Researcher: A lone tryptophan sits in a loop at the edge of an otherwise helical, largely hydrophobic site. It belongs to the target, an ESAT-6-like protein from Vallitalea.

The target sequence, possibly one domain of the protein: MASFQVTTQLLNDKAGTIGNINERFLSIMADITRLMHNLQDEWQSEASNQFVAKFDQLNNDFKQYSEVIASYQKFLTNAATDYTSADSAIKSATADLFS

The starting design, a 75-residue minibinder: MSPREKFEKEGFDFLSDMVRDPPEAAKKPPRAVLEIAKKFREFVRLWKLLFGSSKYSSNAQKILEKFIKESEAKL

This is the structural model for those sequences.
Amino acid sequence: MASFQVTTQLLNDKAGTIGNINERFLSIMADITRLMHNLQDEWQSEASNQFVAKFDQLNNDFKQYSEVIASYQKFLTNAATDYTSADSAIKSATADLFS
Amino acid sequence: MSPREKFEKEGFDFLSDMVRDPPEAAKKPPRAVLEIAKKFREFVRLWKLLFGSSKYSSNAQKILEKFIKESEAKL
């Protein structure tokens, strides 16, 4: 089992885990967005407006980073298909994402 | 600073502000902020599962857990 197939399966398994967690991130942020709007409706004040605005900035920053995570997931999936070119792509993407 | 570390530092500062120095609005319906904090706790847990612990994510988890525990004791 120390073969090309074992390496491919590991890459696909990691891509699946990363994708699942990234989708859960997006779901959690959507839930929080809904709760923030409810908070703002219940507490119509400058303080609640500023609180929600700060969350919106965090959510925007996260959405940009979530695309980086999705790109890394795509690299892992492509790497599983083409092991030779995957070695170079994994080294570059891993350095950027986990540094 | 890596993109991950930048998000952790800047993004998790919001969590610190939310629970350490909540706006006056947070005191009247504490359940709304409590539910939001519980969602952020799960976000931080998954973040640590994916990227491992950092000083920013560990601090965020500690603050959130203290806030949730104290808030639930008041309900």
């Amino acid at each position: 089992m120390a073969s090309f197939q074992v390496t491919t399966q590991l890459l696909n398994d990691k891509a699946g885990t990363i994708g699942n967690i990234n989708e859960r991130f997006l779901s959690i942020m959507a839930d929080i967005t809904r709760l923030m709007h409810n908070l703002q409706d219940e507490w119509q004040s400058e303080a609640s407006n500023q609180f929600v605005a700060k969350f919106d900035q965090l959510n925007n920053d996260f959405k940009q980073y979530s695309e980086v995570i999705a790109s890394y997931q795509k690299f892992l999936t492509n790497a599983a298909t083409d092991y030779t070119s995957a070695d170079s792509a994994i080294k570059s993407a891993t350095a950027d994402l986990f540094s | 600073m890596s993109p991950r570390e930048k998000f952790e530092k800047e993004g998790f500062d919001f969590l610190s502000d939310m629970v350490r120095d909540p706006p006056e609005a947070a005191k009247k319906p504490p359940r709304a902020v409590l539910e939001i904090a519980k969602k952020f706790r799960e976000f931080v847990r998954l973040w640590k599962l994916l990227f491992g612990s950092s000083k920013y994510s560990s601090n965020a988890q500690k603050i959130l857990e203290k806030f949730i525990k104290e808030s639930e004791a008041k309900l």

How is each substitution judged?

Modeller: Structures and outcomes alike are computed, with each effect drawn from comparing predicted interfaces rather than from measurement. Each variant is built on the best design so far, the incumbent, and compared with it.

Researcher: The binder's K39, in its second helix, lies against target I32 and forms a salt bridge with target D31. What does K39D do?

Modeller: Predicted affinity is about the same, so the starting design stays. The aspartate still touches target I32 but puts a like charge near D31. That salt bridge apparently contributes little.

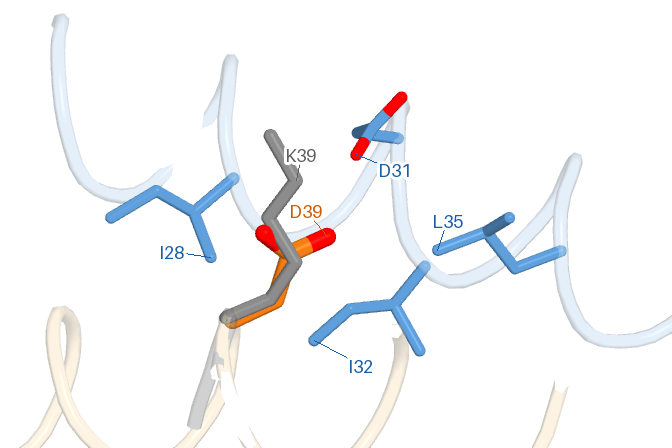
Binder K39D near target D31 and I32, with the old side chain gray, the new one orange and target residues blue. Each close-up shows one of several predicted models, with close polar atoms joined by dashes; some don't hold up in repeat predictions, and the text doesn't count them.

Researcher: In the binder's first helix, F7 rests on target L58, D61 and F62. What about F7R?

Modeller: It is predicted to impair binding greatly. The arginine hydrogen-bonds to target Q64 and leans on Y65 instead, while binder F14 loses target M36 and F55. A charged side chain probably cannot replace the ring on this mostly nonpolar patch.

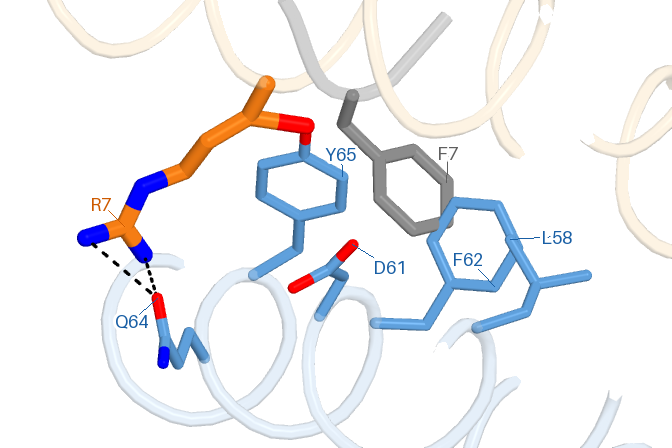
Binder F7R with target L58, D61, F62, Q64 and Y65.

Researcher: Binder R4 lies on target Y65, and binder F43 sits among target F25, I28, M29 and F62. How do R4L and F43Y fare together?

Modeller: Predicted affinity decreases. The leucine only grazes target Y65, while the tyrosine keeps the phenylalanine's partners. Lost packing or a hydroxyl in greasy surroundings could be responsible, and the pair cannot separate them.

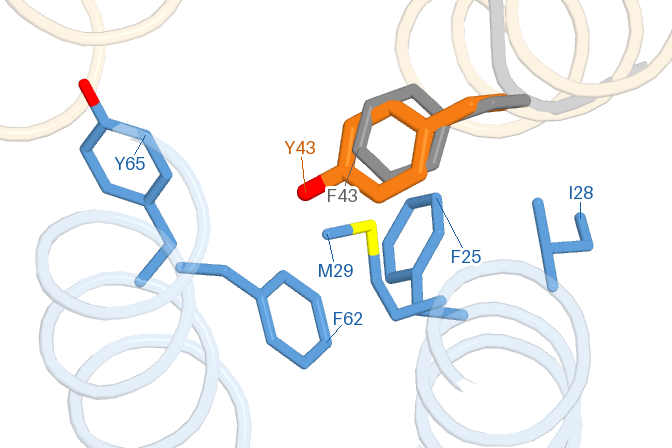
Binder F43Y with target F25, I28, M29, F62 and Y65.

Researcher: Binder L49 touches target I21. What happens with L49N?

Modeller: Predicted binding is essentially unchanged, and the incumbent stays. The asparagine makes no lasting contact with the target, which suggests this leucine is peripheral.

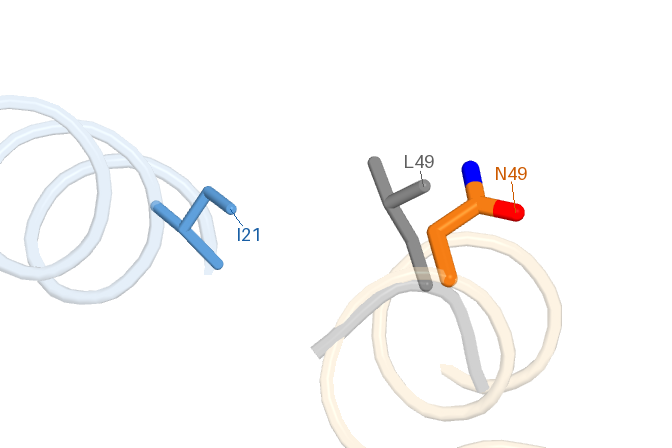
Binder L49N beside target I21.

Researcher: Binder E35, in the second helix, just brushes target L35. And E35K?

Modeller: Predicted affinity increases, and this variant becomes the incumbent. The lysine settles against target L35, binder P29 gains target L39 and E42, and binder I36 also reaches L39, although a few contacts elsewhere fall away. Lysine's longer hydrocarbon stretch may suit a leucine neighbour better than a carboxylate does.

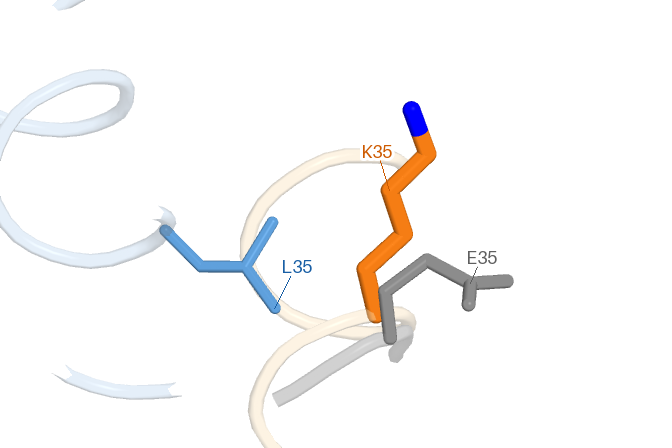
Binder E35K beside target L35.

Researcher: Binder F7 covers target L58, D61 and F62, and binder F40 meets target I32, M36, F55 and L58. What of F7K with F40R?

Modeller: The pair is predicted to bind far worse. No reliable bound arrangement emerges, so there are no new contacts to describe. Putting charges into hydrophobic packing is the likely problem, though neither substitution can be singled out.

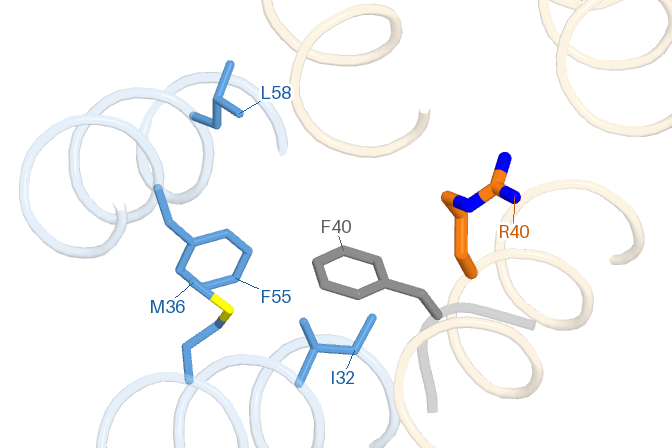
Binder F40R with target I32, M36, F55 and L58.

Researcher: What about F43Y alone, where the binder's ring touches target F25, I28, M29 and F62?

Modeller: Predicted affinity decreases sharply. The tyrosine loses target I28, and binder F7 shifts from target L58 toward Y65. The hydroxyl probably fits poorly in this nonpolar pocket. That may also explain the earlier pair with R4L, though it was built on a different incumbent.

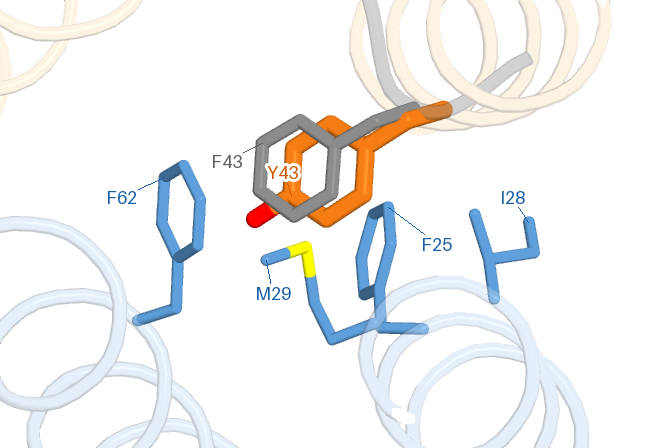
Binder F43Y among target F25, I28, M29 and F62.

Researcher: Binder G11, in the first helix, hardly reaches target L58. How does G11Y do?

Modeller: The variant is predicted to bind much worse. The tyrosine contacts target M29 and L58, but binder F7 loses L58, and binder D17 loses its salt bridge to target K54. The large ring seems to win its contacts by displacing its neighbours.

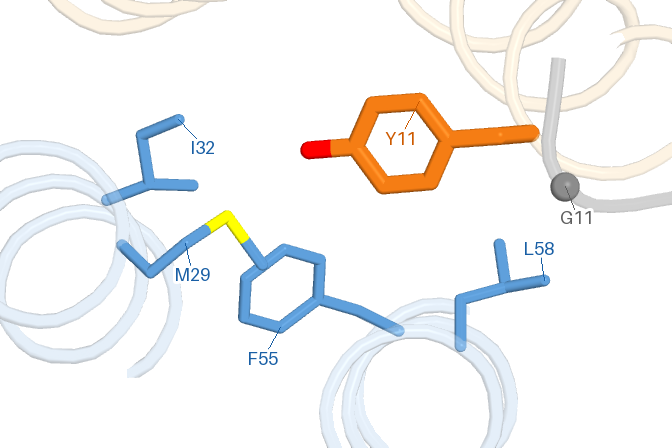
Binder G11Y with target M29, I32, F55 and L58.

Researcher: Binder L46 lies on target I21, R24 and F25, and binder L50 on I21 and F25. What comes of L46I with L50D?

Modeller: Together they are predicted to impair binding severely. The isoleucine loses target I21, and the aspartate gives up F25 while forming a salt bridge with R24. Binder W47 also loses target F62. The new charge pair apparently cannot repay the disturbed packing, though either substitution could be responsible.

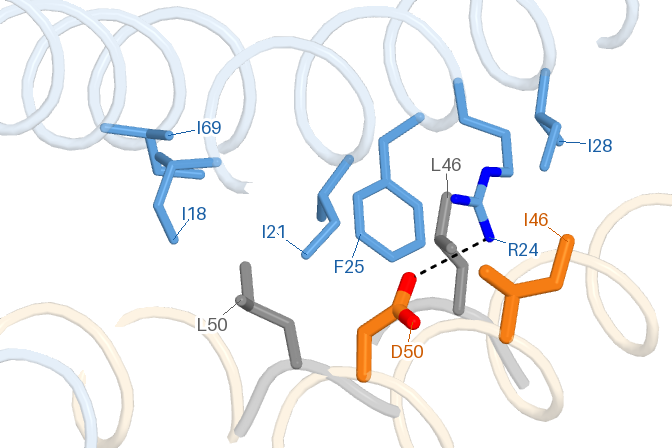
Binder L46I and L50D with target I21, R24 and F25.

Researcher: A26, in the binder's loop, has no consistent target partner, and binder L49 now only skims target I21. What about A26L with L49F?

Modeller: There is a decrease in predicted affinity. The leucine reaches target L39 and F51, and the phenylalanine lies on I21. Meanwhile, binder D17 loses target K54, binder P29 loses target E42, and binder I36 loses target L39. The added bulk may trade away more than it gains, but its source is unresolved.

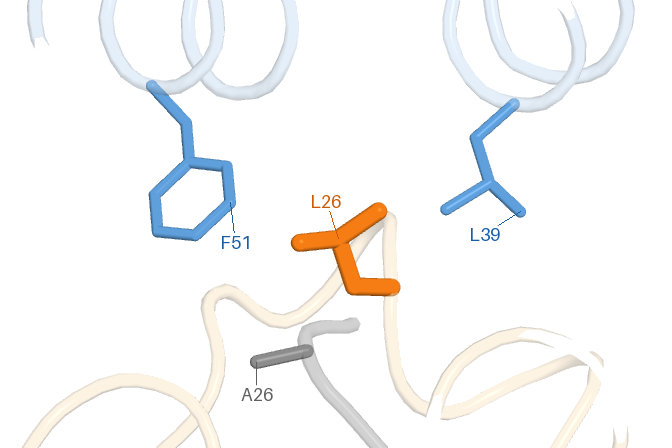
Binder A26L near target L39 and F51, with the old binder laid onto the new pose.

Researcher: Binder W47 spans target F25, F62 and Y65. What does W47F change?

Modeller: Predicted affinity decreases steeply. The phenylalanine keeps target F25 and Y65 but no longer meets F62. Tryptophan's larger ring system seems necessary to bridge this aromatic cluster.

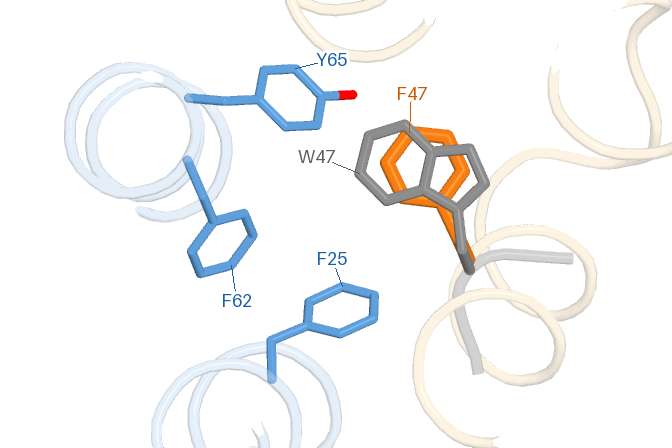
Binder W47F with target F25, F62 and Y65.

Researcher: Back at binder F7, against target L58, D61 and F62, how does F7H fare?

Modeller: It is predicted to bind far worse. The histidine touches only target Y65, and binder F14 loses target M36 and F51. As with arginine, a more polar residue abandons the original patch, so hydrophobicity probably matters beyond simply having a ring.

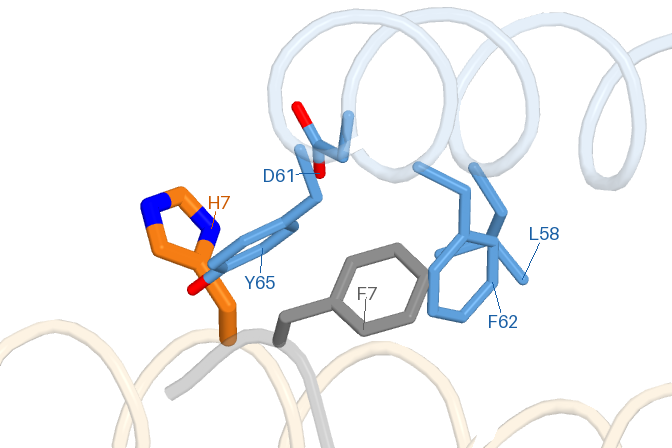
Binder F7H with target L58, D61, F62 and Y65.

Researcher: And G11R, where the binder's glycine makes only glancing contact with target L58?

Modeller: A large decrease in affinity is predicted. The arginine lies on target L58 and forms a salt bridge with D61, but binder R4, F7 and F14 lose target Y65, L58 and M36, respectively. Like tyrosine, it may be too long to fit without unsettling the helix's packing.

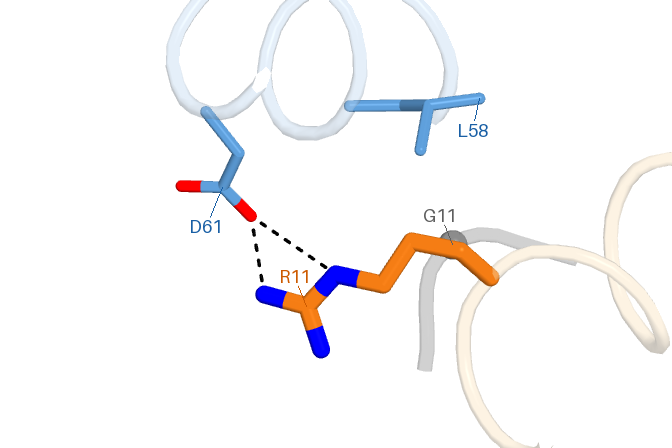
Binder G11R with target L58 and D61.

Researcher: Binder I36 nestles against target L35, M36 and L39. What happens with I36W?

Modeller: This substitution is predicted to impair binding heavily, and no trustworthy placement of the binder emerges. Tryptophan may be too bulky for the space, though there are no contacts to confirm that.

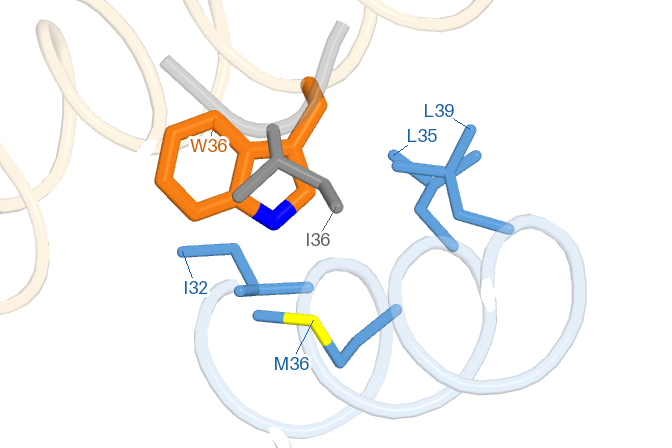
Binder I36W with target I32, L35, M36 and L39.

Researcher: The binder's E42 is now only marginally in contact with target I28. What about E42A?

Modeller: Predicted affinity decreases greatly. The alanine likewise just grazes target I28. Farther off, binder P29 loses the target's E42 and binder I36 loses target L39, but the contacts do not explain so large an effect.

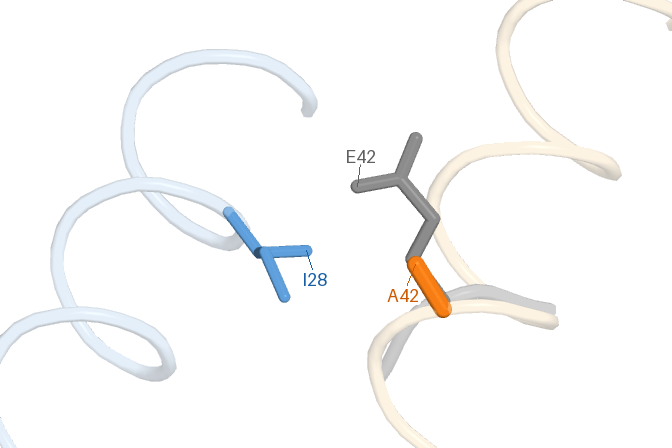
Binder E42A beside target I28.

Researcher: Binder A25, in the loop, has no stable target contact, while binder L50 rests on target I21 and F25. How do A25T and L50K do?

Modeller: Predicted affinity holds about level, and the incumbent stays. The threonine finds no partner, and the lysine keeps target I21 but loses F25. Lysine's long chain may partly stand in for leucine in a way aspartate cannot, although both come with a second substitution.

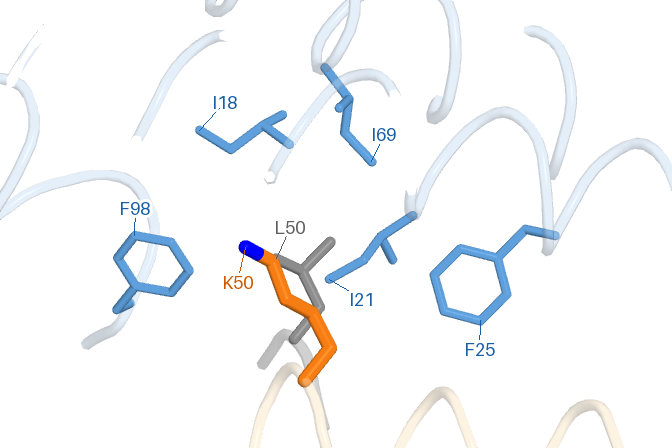
Binder L50K with target I21, F25 and their neighbours.

Researcher: What about G11L with A25K, given that binder G11 scarcely meets target L58 and binder A25 stays clear of the target?

Modeller: The pair is predicted to improve binding and becomes the incumbent. The leucine lies against target L58, while the lysine has no regular partner. Binder E10 gains target L58 and D61, and binder A32 gains target L39, but those contacts also appear in the previous, neutral variant. Leucine plausibly fills a gap that tyrosine and arginine overfill, though neither substitution is tested alone.

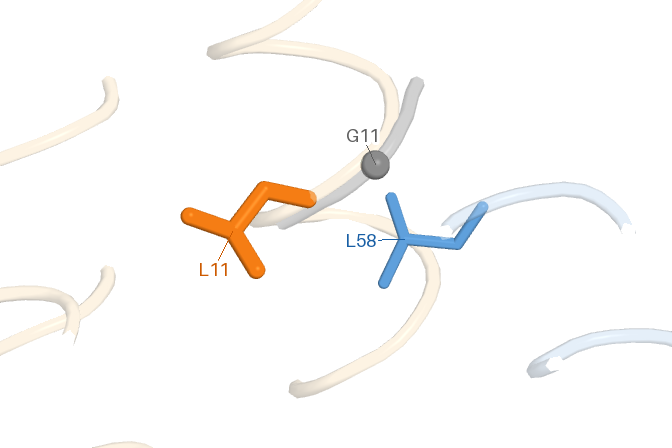
Binder G11L beside target L58.

Researcher: Binder L11 now touches target L58, and binder I36 touches target L35, M36 and L39. What do L11V and I36V do together?

Modeller: They are predicted to bind worse. Binder V11 keeps target L58, but binder V36 falls short of target L39, and binder F40 loses L58. The smaller side chains probably leave the interface underfilled, with the share of each unknown.

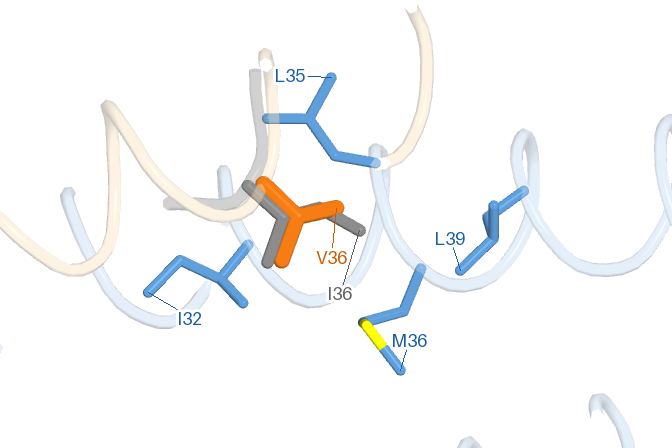
Binder I36V with target I32, L35, M36 and L39.

Researcher: Binder D17, in the first helix, forms a salt bridge with target K54. And D17F?

Modeller: Predicted affinity shows no clear change, so the incumbent stands. The ring lies on target F51 and K54, and this packing may roughly offset the lost charge pair.

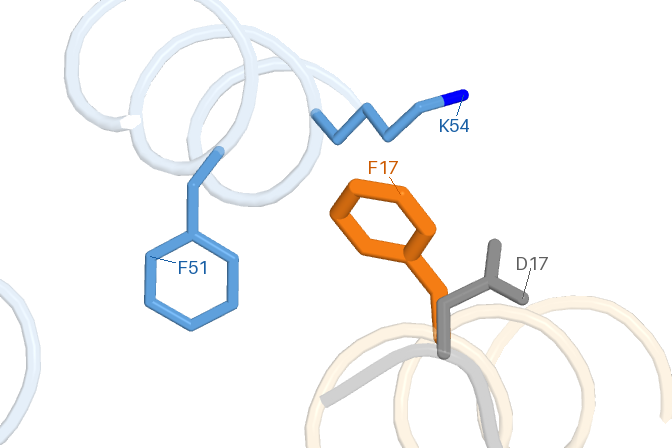
Binder D17F with target F51 and K54.

Researcher: Which design comes out best overall?

Modeller: The one carrying G11L, A25K and E35K. It is predicted to bind far better than the starting design, with a confidently modelled interface.

Its sequence: MSPREKFEKELFDFLSDMVRDPPEKAKKPPRAVLKIAKKFREFVRLWKLLFGSSKYSSNAQKILEKFIKESEAKL

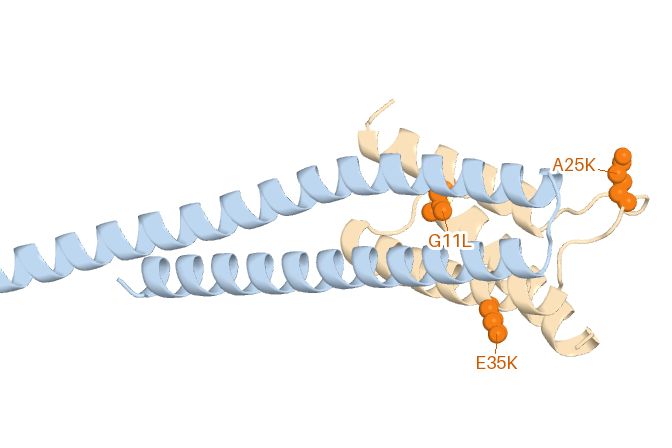
The final complex, with the target pale blue, the binder pale orange and side chains that differ from the start as orange spheres.

Researcher: So what does this target want from a binder?

Modeller: The predictions favor closely fitted hydrophobic packing. They favor phenylalanine at binder position 7 over target L58 and F62, phenylalanine at 43 among target F25, I28, M29 and F62, and tryptophan at 47 across target F25, F62 and Y65. Binder F14 and F40 also cover the central surface, but neither is tested alone.

Around that core, the predictions favor medium aliphatic side chains, with leucine at binder position 11, isoleucine at 36 and leucines at 46 and 50, although much of that evidence comes from paired substitutions. Lysine is favored at binder position 35, and glutamate is worth keeping at 42 for reasons that remain unclear. Binder K28 and P29 meet the target's loop tryptophan, W43, but their importance is untested. Binder positions 17, 39 and 49 each tolerate a very different residue.

The predictions argue against polar or charged replacements for the core aromatics, a smaller ring at binder position 47, oversized side chains at 11 or 36, and salt bridges gained at the expense of packing.